The target is molybdopterin-guanine dinucleotide biosynthesis protein A from Cyanophyceae, and the binder is a nanobody. Residues are numbered sequentially along each chain as shown, not by an antibody scheme.

Target: MLKDIIQVIPKENYKLYLNFEDNCEGVVDISQLVEFSGIFAPLQDLNYFQTVKVNPEWGTIYWSNGADLDSDVLYSVVISSSLDQ

Starting binder: QVQLVESGGGLVQAGGSLRLSCAVSGRDSSVTAVGWFRQAPGKEREFVATIRWSRGNTLYADSVKGRFTISRDTAKNMVFLQMNSLKIEDTALYYCAVGRIGITAGAPYPENYAYWGQGTQVTVSS

This is the structural model for those sequences.
């Protein structure tokens, strides 16, 4: 059951609102999901973090330096947690 | 516990082909990327290729693009590396690795990989 991300909206801190093609939605705290090292190190800068975009071809989210996050992992996080914002 | 066993290494002439296999056992749903790295004597471990487990998207090091192909069989929990047009500089110990949670294609940075196999030797002769 693979669902593409169709919308991403940056929230406060390192949180992202995500909407998937099946209209599942939720907020994920990216700082609890990944370490901000290596290709993710620039994400520590909240101004840069907030430049995140949807990649419609892969169905993922990405930043301009090529860092990306797996929509299938993010979907699993959203469906296994309550919508706690 | 994730375990990785590589196989398929050996001696091959330059210009030849070889196919590596990686058996992934103990995998849980958090695994998102499986990749191949290699280490030649006296050098640091370098990225070769990675595959997104769920959808099969791939990423390759520039040095192997067009020559190597990574693939997976999700039913058998296997990852493969088809190596064509081998060069002497491809000689190395090849490692299979499983990425940390969140990584889509396993960015070409070894610290993004949590579990590693013991490696399989590939030796390319002229």
């Amino acid at each position: 059951m693979l669902k593409d991300i169709i919308q991403v909206i940056p929230k406060e801190n390192y949180k992202l609102y995500l909407n998937f093609e099946d209209n599942c939605e939720g907020v994920v705290d990216i700082s609890q999901l990944v370490e901000f090292s290596g290709i993710f190190a620039p994400l520590q800068d909240l101004n840069y973090f907030q430049t995140v975009k949807v990649n419609p071809e892969w169905g993922t989210i990405y930043w301009s330096n090529g860092a990306d996050l797996d929509s299938d992992v993010l979907y699993s996080v959203v469906i296994s947690s309550s919508l706690d914002q | 516990q994730v375990q990785l066993v590589e196989s398929g290494g050996g001696l091959v002439q330059a210009g030849g082909s070889l196919r590596l296999s990686c058996a992934v056992s103990g995998r849980d749903s958090s695994v998102t990327a499986v990749g191949w790295f290699r280490q030649a004597p006296g050098k640091e471990r370098e990225f070769v290729a990675t595959i997104r487990w769920s959808r099969g998207n791939t990423l390759y090091a520039d040095s192997v693009k067009g020559r190597f192909t990574i693939s997976r069989d999700t039913a058998k929990n296997m990852v493969f590396l088809q190596m064509n047009s081998l060069k002497i500089e491809d000689t190395a110990l090849y490692y299979c690795a499983v990425g940390r949670i969140g990584i889509t294609a396993g960015a070409p940075y070894p610290e993004n990989y949590a579990y590693w196999g013991q490696g399989t030797q590939v030796t390319v002769s002229s």

Every structure and every effect on binding described here is computed; none has been measured.

The first mutant carries three swaps: R55F in CDR2, and A107K and Y109T in CDR3. In the starting design, R55 rests against L2 of the target, hydrogen-bonds to the backbone of K3 and forms salt bridges with D4 and D72. A107 and Y109 have no lasting contact with the target. The mutant is predicted to bind more weakly, so the starting design remains the best. The model gives no reliable pose for the new side chains, so their contacts are unknown. A likely reason is that phenylalanine has no charge to offer the two aspartates, but the three swaps came together and their shares cannot be separated.

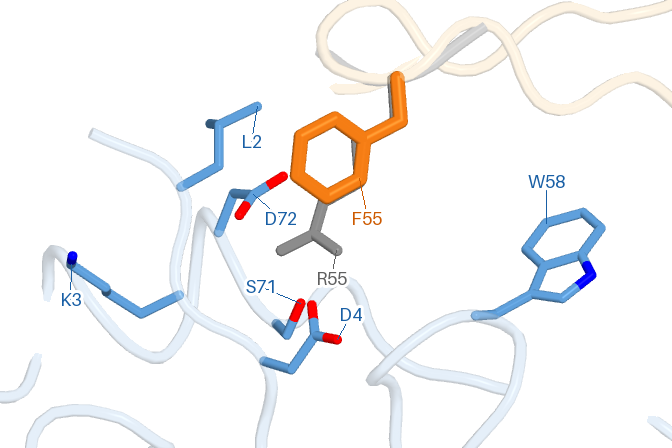
Close-up of R55F laid onto the earlier design's pose, with the old side chain in gray, the new one in orange and target residues including L2, K3, D4 and D72 in blue. These views use one predicted model apiece and draw its polar contacts as dashes; the text follows the consensus of the predictions, so the two can differ.

The second mutant changes four CDR3 residues: I101L, I103S, T104I and P108G. I101 only grazes the target's L33 and V34, and I103 lies against F40. T104 sits among W58, T60, D68 and D70 and hydrogen-bonds to D68, while P108 touches nothing steadily. This mutant is predicted to bind more tightly and becomes the best design so far. In its modelled pose, L101 settles firmly against L33 and V34, and its backbone pairs with that of D70, a bond G102 used to make. S103 contacts D70 and hydrogen-bonds to it, and also reaches D68 through its backbone. I104 keeps W58 and bonds to D68 through its backbone. Nearby, A105 trades W58 for D68, and G106 pairs with the backbone of G66. Polar serine probably suits the aspartates better than isoleucine did, though no single swap can take the credit.

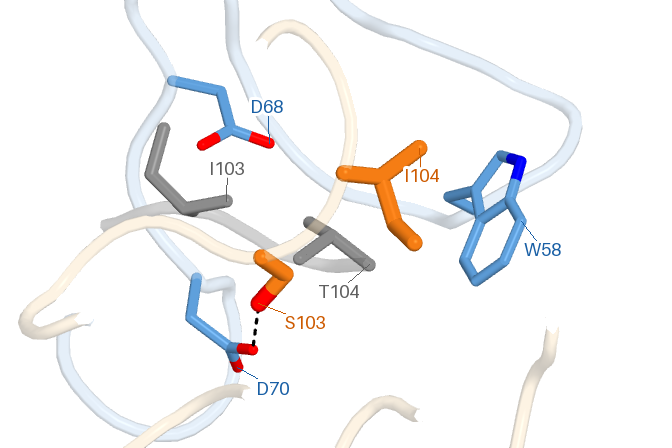
Close-up of T104I and I103S, with the old binder laid onto the new pose, near W58, D68 and D70 of the target.

With those four swaps in place, the next mutant adds R52K in CDR2 and L101W, I104V and G106K in CDR3. R52 forms salt bridges with D70 and D72 and hydrogen-bonds to S71 and to the backbone of W58. L101, I104 and G106 make the contacts just described. The mutant is predicted to bind far more weakly, and the best design so far stands. Its pose is too uncertain to read contacts from. Lysine keeps the positive charge at 52, so loss of charge there cannot be the explanation, and the grouped swaps leave the cause open.

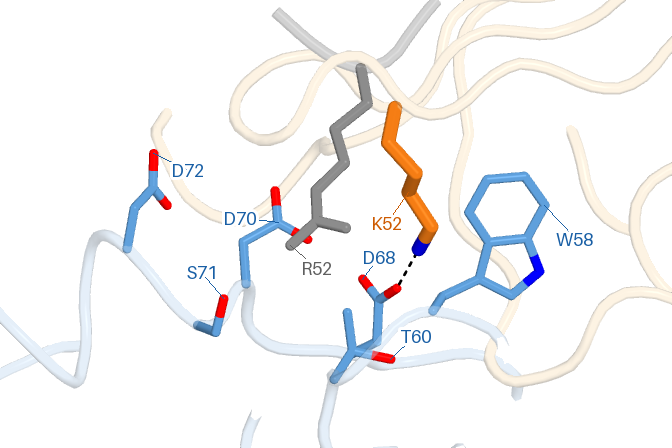
Close-up of R52K, with target residues including W58, D70, S71 and D72.

A single swap follows in CDR3: G102N. G102 lightly touches D68, L69 and D70 of the target. The swap is predicted to weaken binding greatly, and it is not kept. No dependable pose shows where N102 goes. Asparagine adds a side chain where glycine has none, and in this version of the loop that extra bulk may be hard to fit.

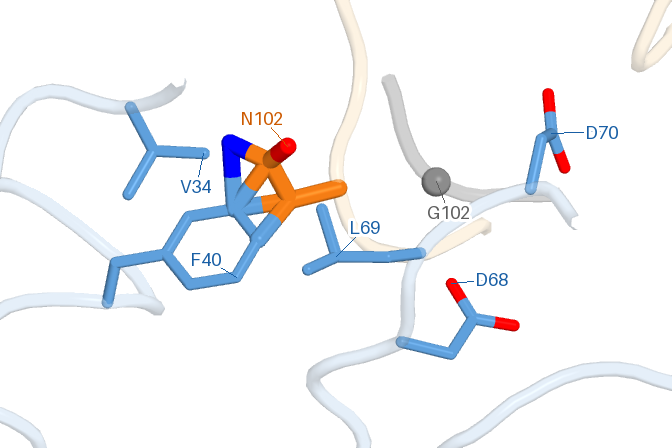
Close-up of G102N, with target residues V34, F40, D68, L69 and D70.

In CDR1, T32R is tried alone. T32 lies against the target's D70. Binding is predicted to become much weaker, so T32 stays. The arginine's position cannot be modelled with confidence. Its positive charge should in principle suit an aspartate, so its much greater size is the likelier problem.

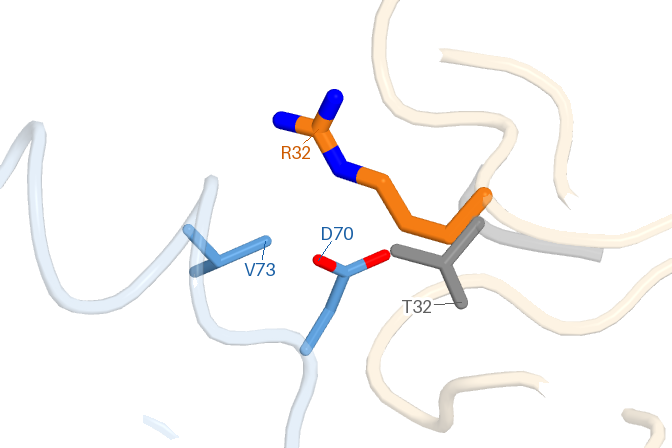
Close-up of T32R, with target residues D70 and V73.

Another mutant combines S29M in CDR1 with R52Y, S54R and R55Y in CDR2. S29 grazes V73. R52 holds D70, D72, S71 and the backbone of W58 as before, and S54 touches D72 and hydrogen-bonds to it. R55 rests against L2, bridges to D4 and D72, and hydrogen-bonds to S71 and the backbone of K3. This mutant is predicted to bind far more weakly and is dropped. No trustworthy contacts can be assigned to the new residues. Two arginines facing aspartates become uncharged tyrosines, which probably costs salt bridges, although the effect of each swap is hidden.

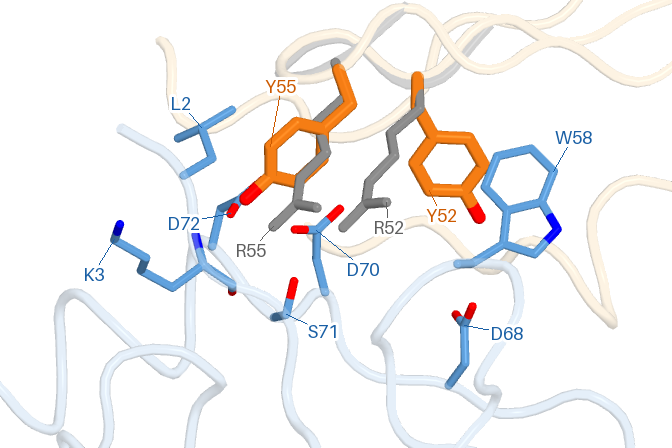
Close-up of R55Y and R52Y laid onto the earlier design's pose, with target residues including L2, W58, D70 and D72.

Three small CDR3 residues change together in G102I, A105S and G106T. G102 brushes D68, L69 and D70; A105 sits against G66 and D68 and hydrogen-bonds to D68 through its backbone; G106 pairs with the backbone of G66. A large loss of binding is predicted, and the best design so far is unchanged. The mutant's contacts remain unresolved. The old contacts do not show which swap does the harm, or why.

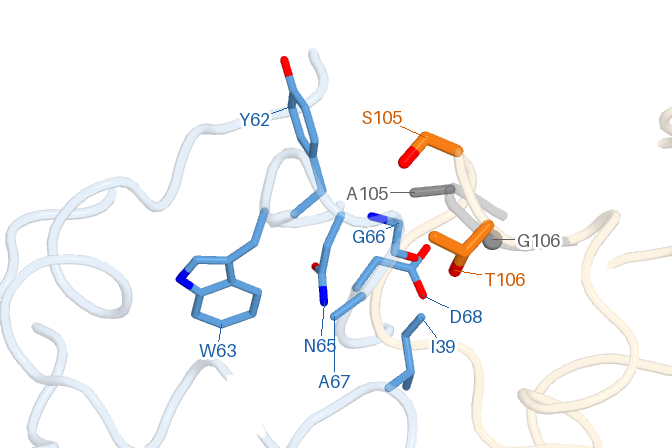
Close-up of A105S and G106T laid onto the earlier design's pose, with target residues including I39, G66 and D68.

The next mutant also works in CDR3, with G106I, A107R and Y113F. G106 makes its backbone pairing with G66, while A107 and Y113 have no steady contact with the target. Together the swaps are predicted to strengthen binding, and all three are carried forward. I106 now lies against W58 and hydrogen-bonds to D68 through its backbone, R107 rests against G66, and F113 still touches nothing. Around them, the backbone pairing with D70 passes from L101 back to G102, S103 now bonds to D68 instead of D70, and I104 gains contact with D70. A plausible gain is the apolar surface that isoleucine offers to tryptophan, but the swaps were not tested apart.

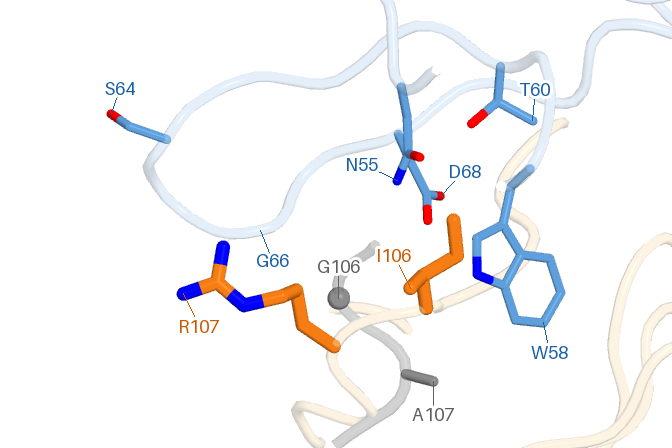
Close-up of G106I and A107R, with the old binder laid onto the new pose, near target residues including W58, G66 and D68.

T58A is a lone swap in CDR2. The binder's T58 only skims the target's W58. The change is predicted to improve binding, and A58 joins the best design so far. A58 skims W58 just as threonine did, and no other contact is seen to change. The contacts therefore do not explain the gain.

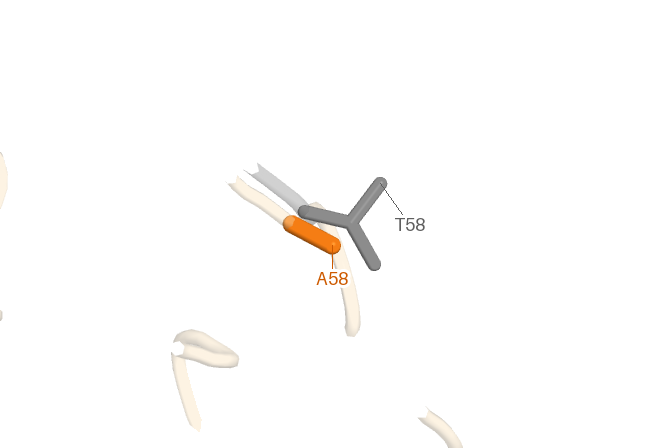
Close-up of T58A, where no target residue is close enough to be drawn.

Towards the end of CDR3, E111K is tested by itself. E111 rests against the target's I39 and pairs with its backbone. The mutant is predicted to bind far more weakly, so glutamate is kept. K111 has no well-defined modelled position. The swap reverses the side chain's charge, which may matter, but the known contacts, one of them through the backbone, do not prove it.

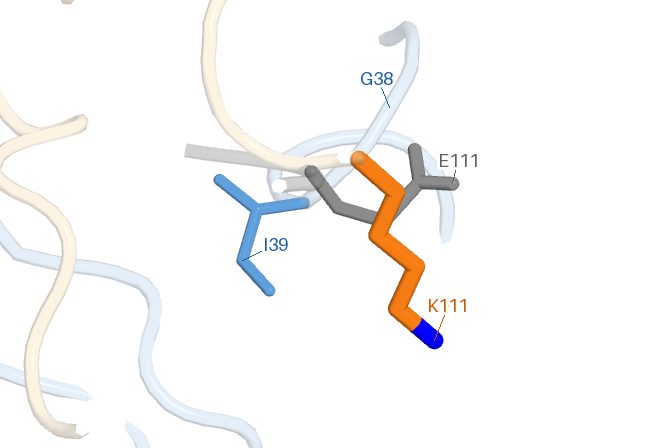
Close-up of E111K laid onto the earlier design's pose, with target residues G38 and I39.

One mutant spans CDR1 and CDR2 with T32L, R52Y, S54G and R55L. T32 now only grazes D70 and V73. R52 keeps its salt bridges to D70 and D72 and its hydrogen bonds to S71 and the backbone of W58, and also lies against W58. S54 contacts and hydrogen-bonds to D72, while R55 touches L2, bridges to D4 and D72 and hydrogen-bonds to S71. Binding is predicted to suffer a large loss, and none of the swaps is retained. Where the new side chains lie is unclear. Removing two positive charges opposite aspartates is a likely contributor, within a group that cannot be untangled.

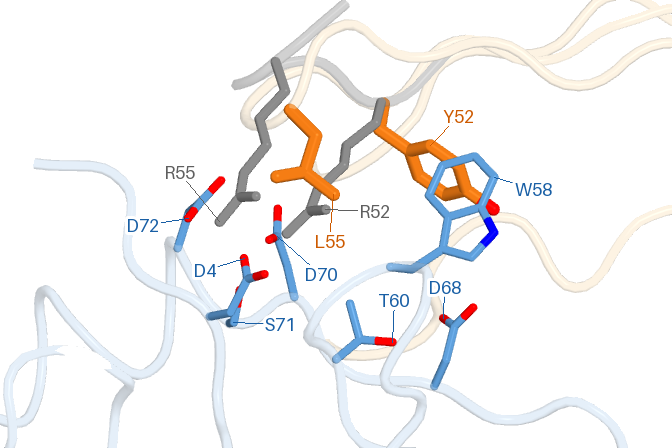
Close-up of R55L and R52Y laid onto the earlier design's pose, with target residues including D4, W58, D70 and D72.

D28T changes one CDR1 residue. D28 has no steady contact with the target. The mutant is predicted to bind more tightly and is the new best design so far. T28 does not touch the target either, and the model even loses two contacts elsewhere: R55's hydrogen bond to S71 and S103's contact with F40. These contacts do not account for the gain. Removing a negative charge from a binder that faces several aspartates may help, but that is only a possibility.

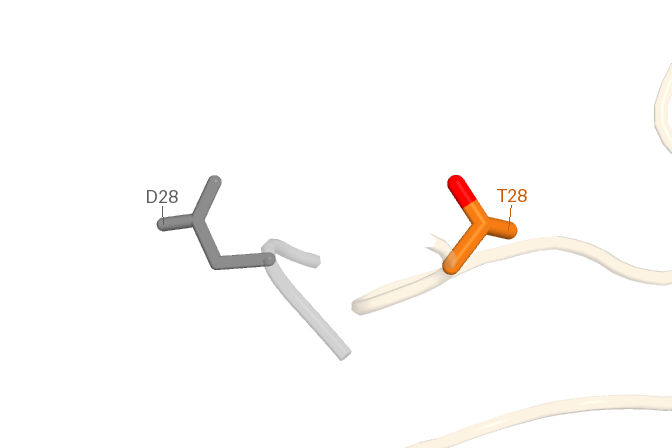
Close-up of D28T, with the old binder laid onto the new pose and no target residue close enough to be drawn.

G102N now returns, in a loop that has changed since its earlier test. G102 pairs with the backbone of D70. This time predicted binding is essentially unchanged, and the best design so far keeps its glycine. N102 retains the pairing with D70, hydrogen-bonds to the backbone of L33 and lies against V73. Elsewhere, L59 reaches W58 and S103 reaches F40. The added contacts bring no predicted gain, and the contrast with the earlier test suggests that the surrounding residues decide how well asparagine is tolerated.

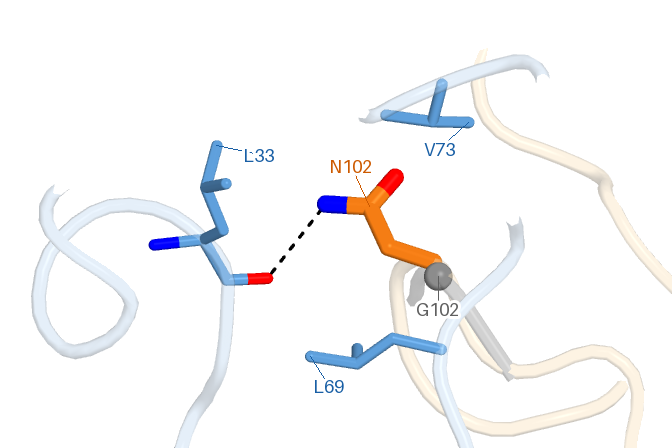
Close-up of G102N, with target residues L33, L69 and V73.

The following mutant joins S54K in CDR2 to A105H and E111L in CDR3. S54 contacts and hydrogen-bonds to D72, A105 bonds to D68 through its backbone, and E111 holds I39 as before. It is predicted to bind far more weakly and is set aside. The modelled pose is too unsure to describe. Lysine's positive charge might be expected to suit D72, so charge at 54 does not explain the loss, and the contacts do not single out a culprit.

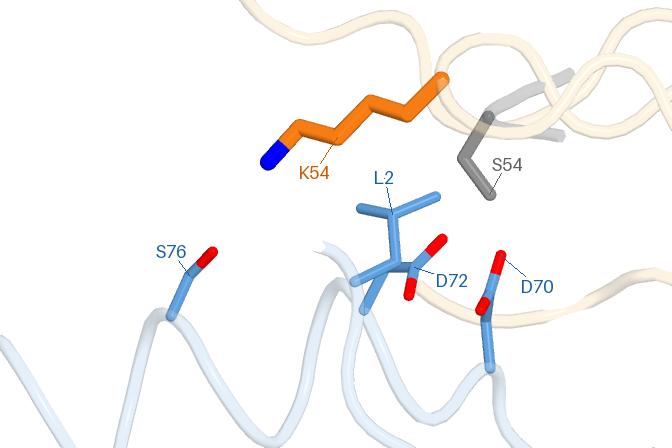
Close-up of S54K, with target residues L2, D70, D72 and S76.

Four swaps come together in R52Y, S54K, G102T and I104R. R52 bridges to D70 and D72 and hydrogen-bonds to S71 and the backbone of W58; S54 hydrogen-bonds to D72; G102 pairs with the backbone of D70. I104 lies against T60 and D70 and bonds to D68 through its backbone. The mutant is predicted to weaken binding severely, leaving the best design so far in place. Its new contacts cannot be stated with any confidence. Tyrosine cannot replace arginine's salt bridges, a probable part of the loss, but the other three swaps may contribute too.

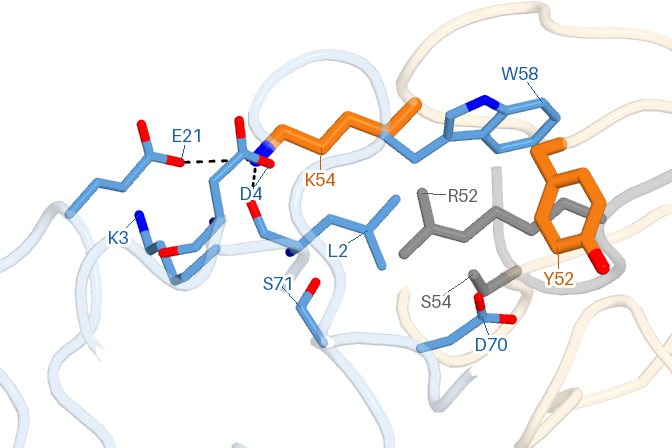
Close-up of R52Y and S54K, with target residues including W58, D70 and S71.

S54I tests position 54 in isolation. S54 touches D72 and hydrogen-bonds to it. The swap is predicted to weaken binding, and serine remains. I54 still touches D72 but loses the hydrogen bond. R55 gains hydrogen bonds to S71 and the backbone of K3, and L59 gains contact with W58, yet these do not make up the predicted loss. Apolar isoleucine is probably a poor partner for a charged aspartate.

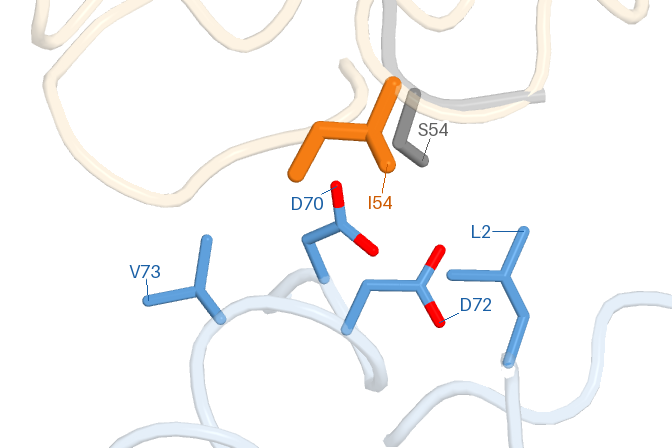
Close-up of S54I, with target residues L2, D70, D72 and V73.

Another mutant brings together T32S in CDR1 and G102S, S103N and R107E in CDR3. T32 grazes D70 and V73, G102 pairs with the backbone of D70, S103 hydrogen-bonds to D68, and R107 rests against G66. Binding is predicted to be far weaker, so the best design so far is kept. The new residues have no dependable placement. R107E turns a positive charge negative, which may suit this aspartate-rich surface poorly, but the other swaps could be equally to blame.

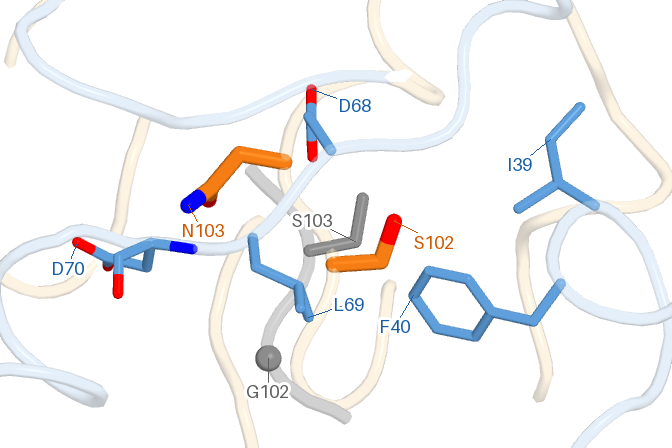
Close-up of S103N and G102S laid onto the earlier design's pose, with target residues including I39, F40, D68 and D70.

The best design overall is the one that took up D28T, and it is predicted to bind far more tightly than the starting design. It carries D28T, T58A, I101L, I103S, T104I, G106I, A107R, P108G and Y113F.

Final binder: QVQLVESGGGLVQAGGSLRLSCAVSGRTSSVTAVGWFRQAPGKEREFVATIRWSRGNALYADSVKGRFTISRDTAKNMVFLQMNSLKIEDTALYYCAVGRLGSIAIRGYPENFAYWGQGTQVTVSS

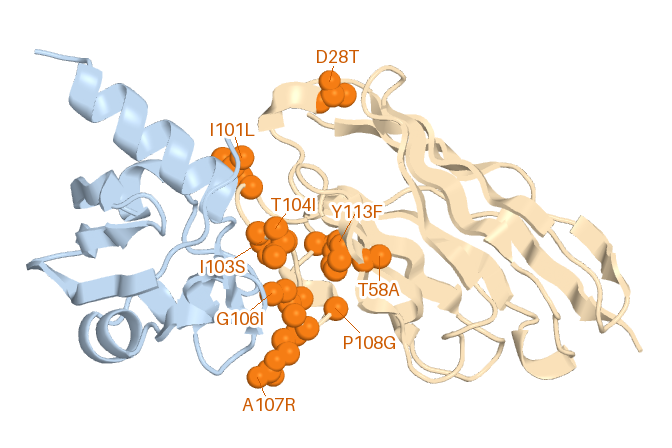
The whole final complex, with the target in pale blue, the binder in pale orange and the side chains that differ from the start as orange spheres.

What this target appears to want is a binder that answers its aspartates with positive charge and small polar groups, and its W58 with apolar surface. In CDR2, the predictions favor arginine at 52 and 55, facing D70 and D72, and D4 and D72. Every mutant that replaced either one fared worse, including one with lysine at 52, but always alongside other swaps. At 54 they favor serine, which hydrogen-bonds to D72; isoleucine alone was worse, and larger or smaller substitutes failed only in groups. N57, never varied, also lies against W58.

In CDR3, the favored set is leucine at 101, serine at 103 near D68, isoleucine at 104 and 106, and arginine at 107. These arrived in groups, so their separate worth is unknown. Backbone bonds matter here as well: 104, 105 and 106 reach D68 this way, and 102 and 111 pair with D70 and I39. Glycine at 102 is the safer choice, since asparagine was harmful in one loop and neutral in another. Glutamate is favored at 111, where lysine alone was much worse.

In CDR1, threonine is favored at 32, where arginine alone was much worse. Threonine at 28 and alanine at 58 in CDR2 each helped alone, for reasons the contacts do not reveal. Above all, the predictions advise against giving up the CDR2 arginines, putting an apolar side chain at 54, or assuming that any positive charge near an aspartate will help.